How does a small binder hold a surface that is greasy in one place, charged in the next, and bare backbone in between? A side chain that suits one patch may be wrong for its neighbor.

The target was triosephosphate isomerase from Mycoplasma, an enzyme of sugar breakdown, and the binder was a nanobody. Every structure here was modelled, and every verdict on binding was a prediction computed from those models, not a laboratory measurement. Residues are numbered sequentially along each chain as shown, not by an antibody scheme.

Target sequence: MASGKRIIGNLKMNFMRHELNYYFLELKKKFQNETPEHSLGLAVPYIYLEKTAEQLESAIQLLAQDVHHLEKGAYTSSISAPQLSSINVRSTLIGHSECRALGQTAEIISEKVRIAILNGFNVVYCCGKSPLTEIKKELFFINSANLDKLSIAFEPLSAIGSGSAMPPELVEKQLEEIKSLVMEMWGEPGRKVPLLYGGSVSKTNYKSFLALSTCDGILVGSASLNIDSLWEMAMNR

Starting binder sequence: QVQLQESGGGLVQAGGSLRLSCAASGSIADFFSVGWYRQAPGKQREFVAISSIRNTKYAGSVKGRFTISRDNAKNTVYLQMNSLEPEDTAVYYCNVNTNWFLYWGQGTQVTVSA

Modelled complex:
Amino acid sequence: MASGKRIIGNLKMNFMRHELNYYFLELKKKFQNETPEHSLGLAVPYIYLEKTAEQLESAIQLLAQDVHHLEKGAYTSSISAPQLSSINVRSTLIGHSECRALGQTAEIISEKVRIAILNGFNVVYCCGKSPLTEIKKELFFINSANLDKLSIAFEPLSAIGSGSAMPPELVEKQLEEIKSLVMEMWGEPGRKVPLLYGGSVSKTNYKSFLALSTCDGILVGSASLNIDSLWEMAMNR
Amino acid sequence: QVQLQESGGGLVQAGGSLRLSCAASGSIADFFSVGWYRQAPGKQREFVAISSIRNTKYAGSVKGRFTISRDNAKNTVYLQMNSLEPEDTAVYYCNVNTNWFLYWGQGTQVTVSA
């Protein structure tokens, strides 16, 4: 049976190279001394992914923070799924509110999910403004045979970067609605899609979210920048 | 839900070999990582070996003597243990990370006599 739930630290646009090197060295020390209760992943800026794939503790999942909706071509500044695969990165966030705020449309996000899944990626799909509408509009095309590559992170806009997480009872209600929707869309395979909560999650409140039967994990932003905070959550302390 | 069952433990004399097996109820080809940990009486569980999609690594104390492997057709993870020493005596646990969750087996006892 599962011994724990999912913790994903989203580093966002943080760390200079030397700071990230130190961060990973300290994480490696933590793993030498203890084994975390929860599974741990990190979403890391593009420029650090290749070195991170070589250096990061083997037990930690490495994710990109985004991926382009096409596999190659005249898309200066963009990074594709095949490029990420070539450096052994096969997981990514897609549809984070910060990406949407920069102009990513539902159509673009839908195509990003499609291309990532076609390339064998595990996708952490983010929604939050109107999660049921977003899920229907952006994920309708997914074949139930590929749902093992999908998880859904609910990050309400009011909670992202605010210091104020959504009350757990409201999170539970929203996650139950999402679970009902994915079961309607895909039947029993939809029931297995992991659901995560994000938005102002910290070492002081994470247990309240992980205690919810409908919450399979958390997506942690600013609190993940502190190694001890991230580790405390992974250890379930 | 993934279920894991270890087997292959037992009593062996120093210098001997054992192969541990860990049968999984899901397709191990799809897992992010598979690993082996051990716990001696009165000690904390310690890392032995991990095979992830990025690399394979071993604890320094077992490097060169132990080999982790998979048989995807049988959904089984193995730990080949050679040149066993009394210090290798412990309960050995397999674990898997399915990209979403971490699962542990119930453990199998390995006892190495002098």

In the starting model, the binder's CDR2 lay along the target's Ala53–Ile60 stretch, while its CDR3 reached the target's first residues and the strands beside them. This was the first current lead. As each substitution comes up, try to guess its fate.

### Candidate 1: R54K

The binder's Arg54, in CDR2, hydrogen-bonded to the target's backbone at Ala53, Leu56, Glu57 and Ile60, and lay against Ala53 and Leu56. R54K kept the positive charge. It was predicted to impair binding severely, so the lead stayed. The model found no dependable placement for Lys54. Probably lysine, with fewer hydrogen-bonding groups, could not replace arginine's network.

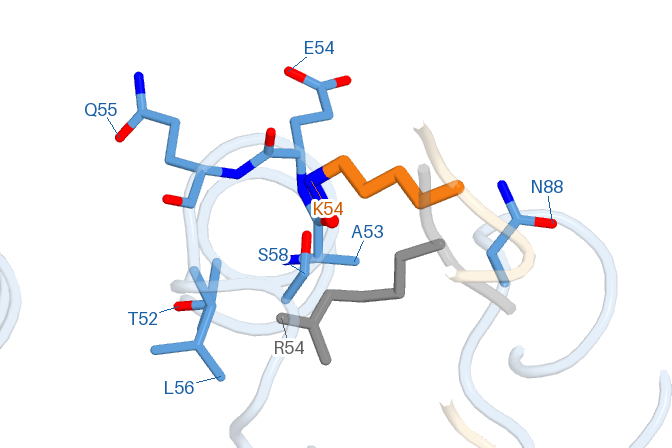
Close-up of R54K near target residues Ala53, Leu56 and Ser58, with the old side chain gray, the new one orange and the target blue. Only one of the repeated predictions is pictured each time, with dashes for its possible hydrogen bonds; a bond that most other predictions lack is treated as absent in the text.

### Candidate 2: D30W and N99F

Asp30, in CDR1, sat near the target's Asp148, negative beside negative. Asn99, in CDR3, hydrogen-bonded through its side chain to Gln61 and through its backbone to Arg6, and touched Asn122. Two aromatics replaced them. The pair was computed to be strongly unfavorable, and the lead was kept. Neither new contact could be modelled reliably. Losing a polar side chain among polar neighbors may have hurt, but the two changes were not separated.

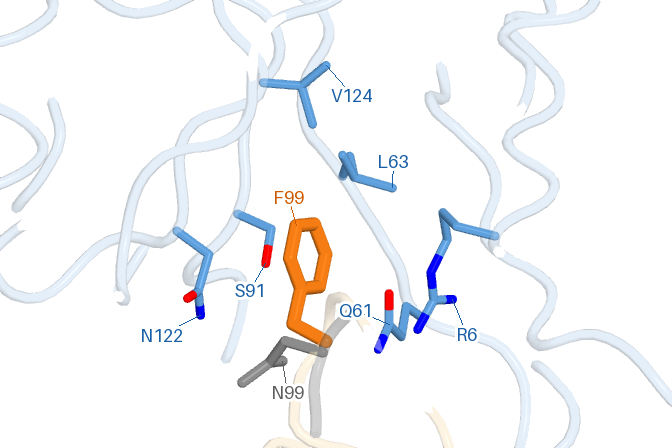
Close-up of N99F beside target residues Arg6, Gln61 and Asn122.

### Candidate 3: W100F and Y103F

Trp100, in CDR3, lay across the target's Asn122, Val124, Lys149, Leu150, Ser151 and Pro194, and hydrogen-bonded to the backbone of Asp148. Tyr103 rested on Met1 and Ala2. Both became phenylalanine. Together they were predicted to be tolerated, with essentially no change, and the lead was not replaced. Phe100 still met Leu150, Ser151 and Pro194, and its backbone hydrogen-bonded to Ser39; Phe103 met Ser3. Keeping both positions aromatic plausibly preserved enough contact.

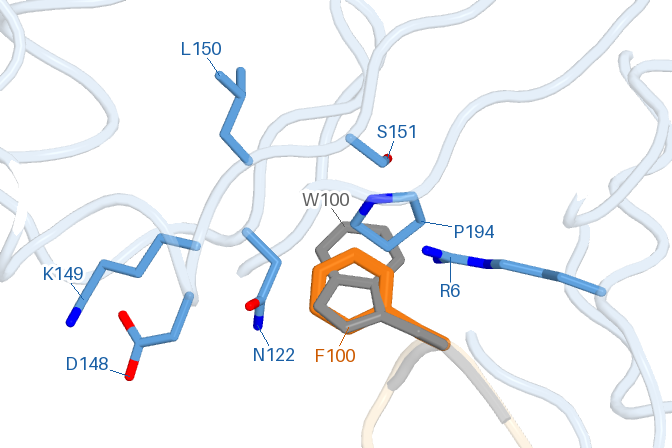
Close-up of W100F near target residues Leu150, Ser151 and Pro194.

### Candidate 4: F101N and L102S

Phe101 touched the target's Pro194 and Asp216. Next to it, Leu102 hydrogen-bonded through its backbone to Ser3. The substitutions put small polar side chains at both positions. A large loss was predicted, and the current lead stood. No trustworthy arrangement emerged for either residue. Lost nonpolar surface is a possible cause, though the pair cannot say at which position.

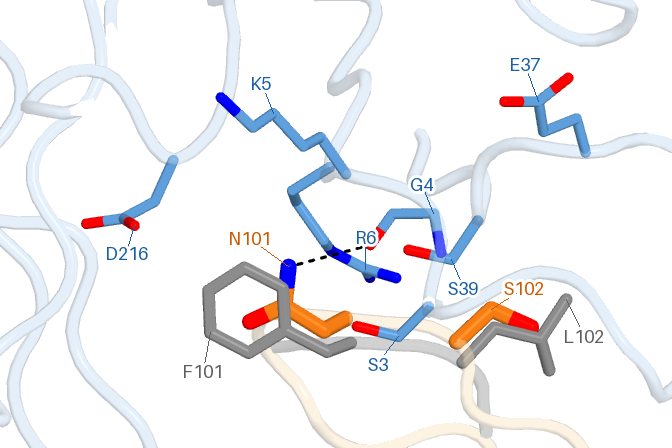
Close-up of F101N and L102S near target residues Ser3, Gly4, Ser39 and Asp216.

### Candidate 5: K57H and Y103W

Lys57, in CDR2, sat near the target's Lys28, a pairing of like charges. Tyr103 still rested on Met1 and Ala2. Histidine and tryptophan came in together. The combination was predicted to be highly damaging, and the lead held. The model gave no firm contacts for either newcomer. Nothing in the earlier contacts explains so large a drop.

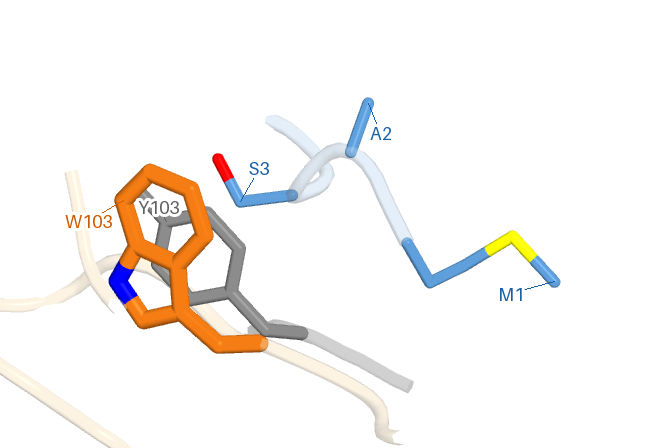
Close-up of Y103W beside target residues Met1, Ala2 and Ser3.

### Candidate 6: F32Y and R54L

Phe32, in CDR1, covered the target's Ala59, Ile60 and Gln61; Arg54 held its backbone hydrogen bonds. F32Y added a hydroxyl, and R54L removed a charge. Binding was predicted to be greatly impaired, leaving the lead in place. Both residues lacked a reliable modelled position. Leucine cannot make arginine's side-chain hydrogen bonds, a likely contributor, but the share due to F32Y is unknown.

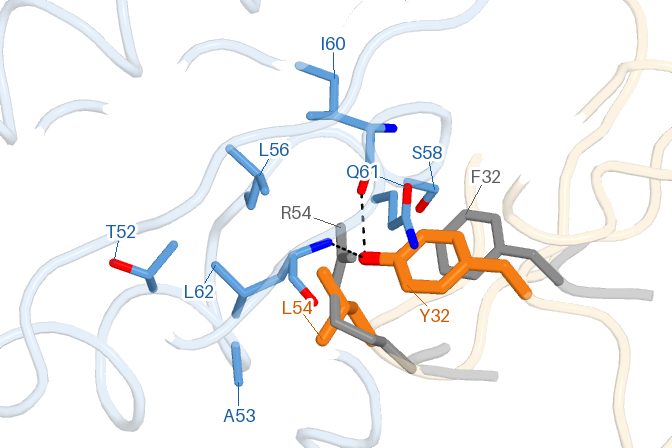
Close-up of F32Y and R54L near target residues Ala53, Leu56, Ile60 and Gln61.

### Candidate 7: F101W and Y103N

Phe101 again faced Pro194 and Asp216, and Tyr103 faced Met1 and Ala2. One substitution enlarged an aromatic; the other swapped an aromatic for a small amide. The computed result was strongly unfavorable, and the lead did not change. The new side chains had no settled contacts. Tryptophan's bulk may have been awkward in this loop, but Y103N could equally be responsible.

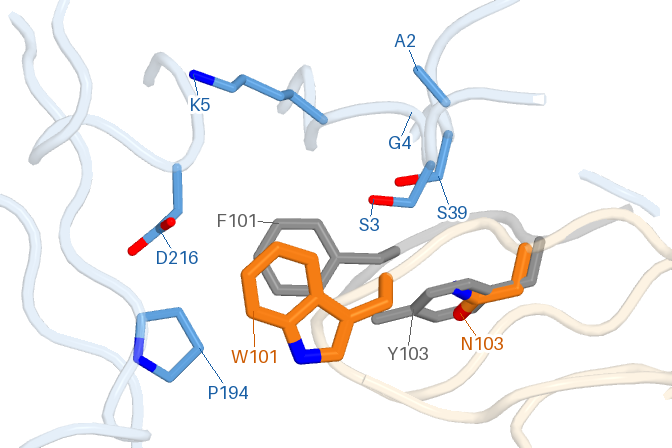
Close-up of F101W and Y103N near target residues Ala2, Ser3, Pro194 and Asp216.

### Candidate 8: F32L and L102F

Here Phe32, over Ala59, Ile60 and Gln61, became leucine, while Leu102, joined to Ser3 through its backbone, became phenylalanine. Both positions stayed nonpolar. Even so, the pair was predicted to be severely damaging, and the lead remained. Neither contact was modelled with confidence. Greasiness alone was evidently not enough; side-chain shape may have mattered.

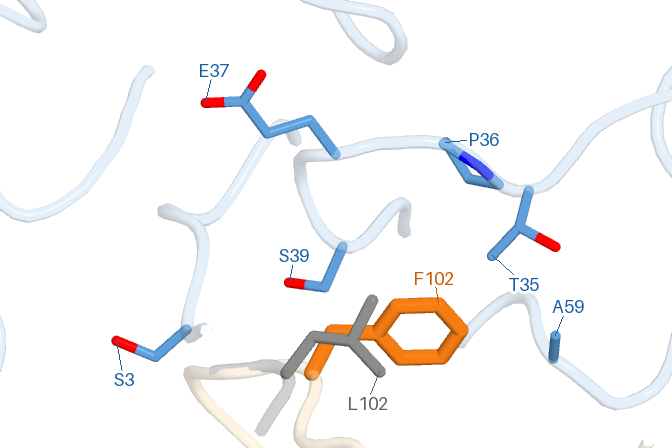
Close-up of L102F among target residues Ser3, Thr35, Pro36 and Ser39.

### Candidate 9: I50P

Ile50, in CDR2, lay against the target's Ser58 and Ala59. Proline is also nonpolar, but its ring restricts the backbone. This single substitution was predicted to impair binding by a wide margin, and the lead stayed. No credible placement was found for Pro50. That rigidity is the likely culprit.

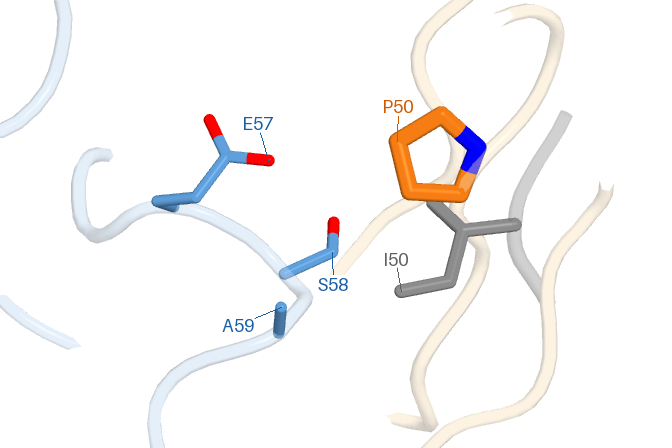
Close-up of I50P against target residues Glu57, Ser58 and Ala59.

### Candidate 10: D30N and Y103T

Asp30 still faced Asp148, like charge to like, and Tyr103 still covered Met1 and Ala2. Asparagine and threonine replaced them. The pair was predicted to be highly advantageous and became the current lead. The whole pose shifted. Asn30 lightly met Asn122, Asp148 and Lys149, while Thr103 grazed Met1 and Ser3. Phe32 left Ala59 and Ile60 for Arg6 and Asn122, and the binder's Ile53 reached Arg90. Removing a negative charge beside Asp148 probably helped, though Y103T was not tested apart.

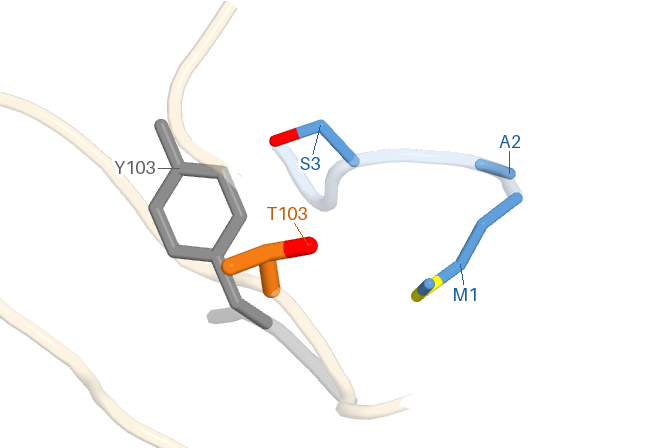
Close-up of Y103T near target residues Met1, Ala2 and Ser3.

### Candidate 11: F101G

In the shifted pose, Phe101 had no steady contact with the target. F101G removed its side chain altogether. The substitution, made alone, was computed to be favorable, and the lead passed to it. Gly101 came lightly against Gly4, Lys5, Arg6 and Ser39. Elsewhere, Arg45 reached Met1 and Asn97 hydrogen-bonded to the backbone of Ala59, while Asn99 and Trp100 gave up contacts with Asp148. Glycine's small size likely let the loop sit closer.

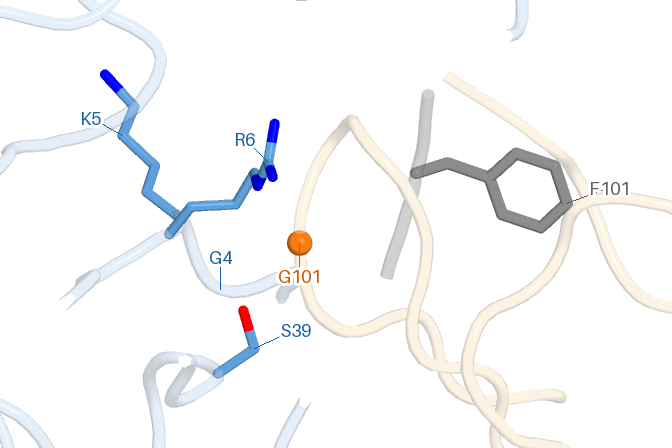
Close-up of F101G near target residues Gly4, Lys5, Arg6 and Ser39, with the old binder laid onto the new pose.

### Candidate 12: I50P and G101A

Ile50 still lay on Ser58 and Ala59, and Gly101 lightly met Gly4, Lys5, Arg6 and Ser39. Proline returned at 50, now with alanine at 101. A severe loss was predicted, so the lead was retained. Neither residue had a dependable modelled contact. I50P had done similar harm alone, so the result says little about G101A.

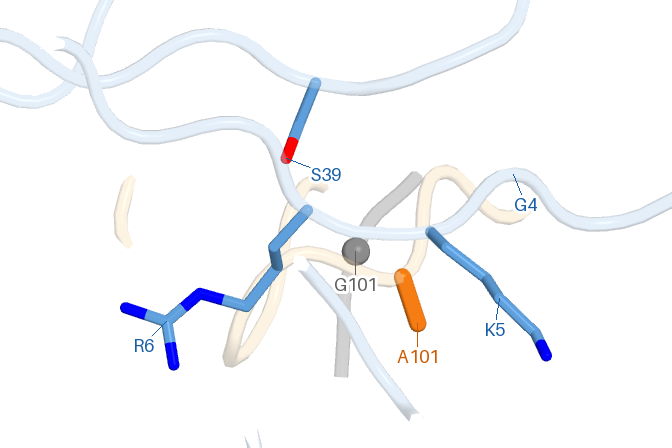
Close-up of G101A near target residues Gly4, Lys5, Arg6 and Ser39, with the variant laid onto the earlier design's pose.

### Candidate 13: L102K and T103Y

Leu102 now paired backbone to backbone with Gly4 and touched Ser39; Thr103 only brushed Ser3. The substitutions placed a long, charged chain at 102 and returned tyrosine to 103. Together they were predicted to improve binding, and they became the lead. Lys102 kept the Gly4 pairing, added a side-chain hydrogen bond to the backbone of Pro36, and lay along His38 and Ser39. Tyr103 settled on Ser3, and Asn99 hydrogen-bonded to Arg6. Lysine's reach and polarity plausibly contributed, but the pair shares the credit.

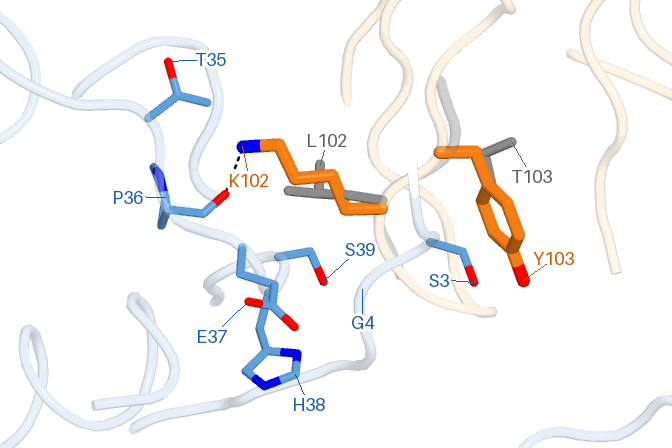
Close-up of L102K and T103Y among target residues Ser3, Gly4, Pro36, His38 and Ser39.

### Candidate 14: F32K and S52A

Phe32 covered Arg6, Gln61 and Asn122, and Ser52, in CDR2, lightly met Ser58. Lysine and alanine took their places. The two were predicted to be severely damaging, and the lead stayed put. Lys32 did hydrogen-bond to Asn122 and still touched Gln61, but contact with Arg6 was gone; Ala52 rested on Ser58. A positive charge near Arg6 was probably unwelcome, though S52A cannot be excluded.

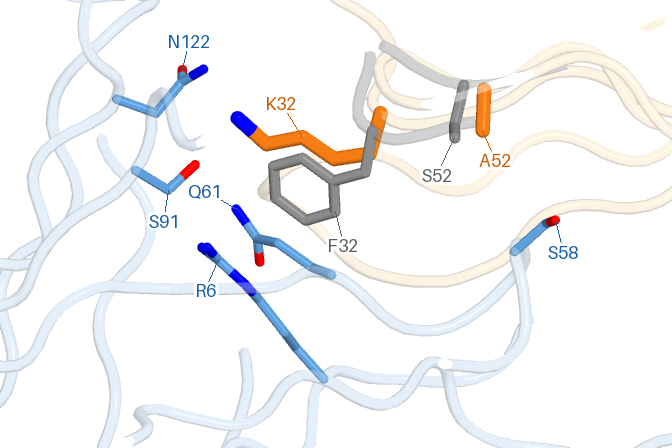
Close-up of F32K and S52A near target residues Arg6, Ser58, Gln61 and Asn122.

### Candidate 15: S27D and G101Q

Ser27, in CDR1, came lightly near Asp148, and Gly101 near Gly4, Lys5, Arg6 and Ser39. One substitution added a negative charge, the other a longer amide. The outcome was computed to be strongly unfavorable, and the lead was unchanged. Yet Gln101 gained hydrogen bonds to Arg6 and to the backbones of Ser3 and Gly4. Asp27 made no steady contact, and Asn30 lost its hydrogen bonds to Asn122 and Asp148. The added negative charge near Asp148 may have cost more than glutamine gained.

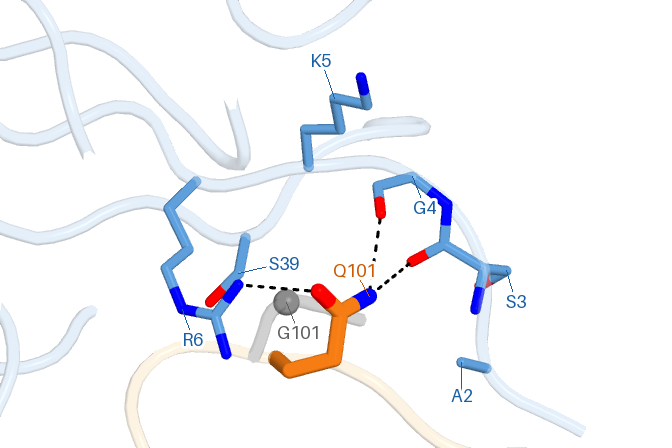
Close-up of G101Q near target residues Ala2, Ser3, Gly4, Arg6 and Ser39.

### The best design

The overall best was the L102K and T103Y candidate, predicted to bind far better than the start. It differed from the start by D30N, F101G and L102K, with tyrosine back at 103.

Final binder sequence: QVQLQESGGGLVQAGGSLRLSCAASGSIANFFSVGWYRQAPGKQREFVAISSIRNTKYAGSVKGRFTISRDNAKNTVYLQMNSLEPEDTAVYYCNVNTNWGKYWGQGTQVTVSA

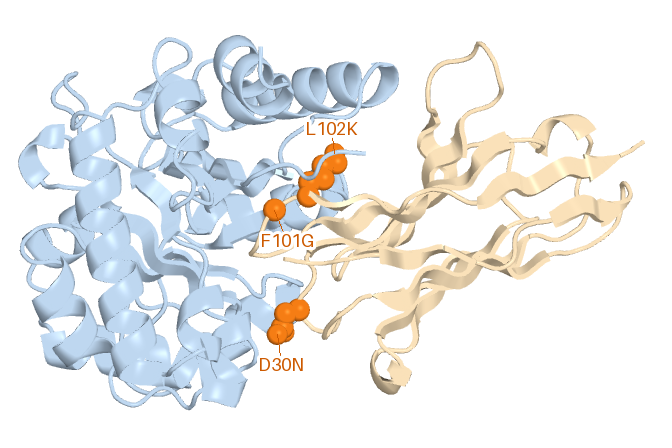
The whole final complex, with the target pale blue, the binder pale orange and the side chains that differ from the start as orange spheres.

### What this target wants from a binder

The predictions favored arginine at 54, hydrogen-bonding to the exposed backbone of Ala53–Ile60; neither lysine nor leucine replaced it, though leucine was tried only in a pair. They favored isoleucine at 50 and warned against proline there. Phenylalanine at 32 outlasted tyrosine, leucine and lysine, but always in paired tests.

Near Asp148, they favored a neutral, polar residue at 30 and gave reason to avoid extra negative charge. Asparagine at 99 suited its polar neighbors, Arg6 and Asn122. An aromatic at 100 was favored, with phenylalanine apparently able to stand in for tryptophan.

At 101, glycine was the clearest gain; larger residues fared poorly, but only in pairs. At 102, lysine looked promising beside Pro36, His38 and Ser39. Position 103 seemed more forgiving, since tyrosine, phenylalanine and threonine all appeared in acceptable designs. The general lesson is to match each patch: hydrogen bonds for bare backbone, snug nonpolar contact where it fits, and no like charges face to face.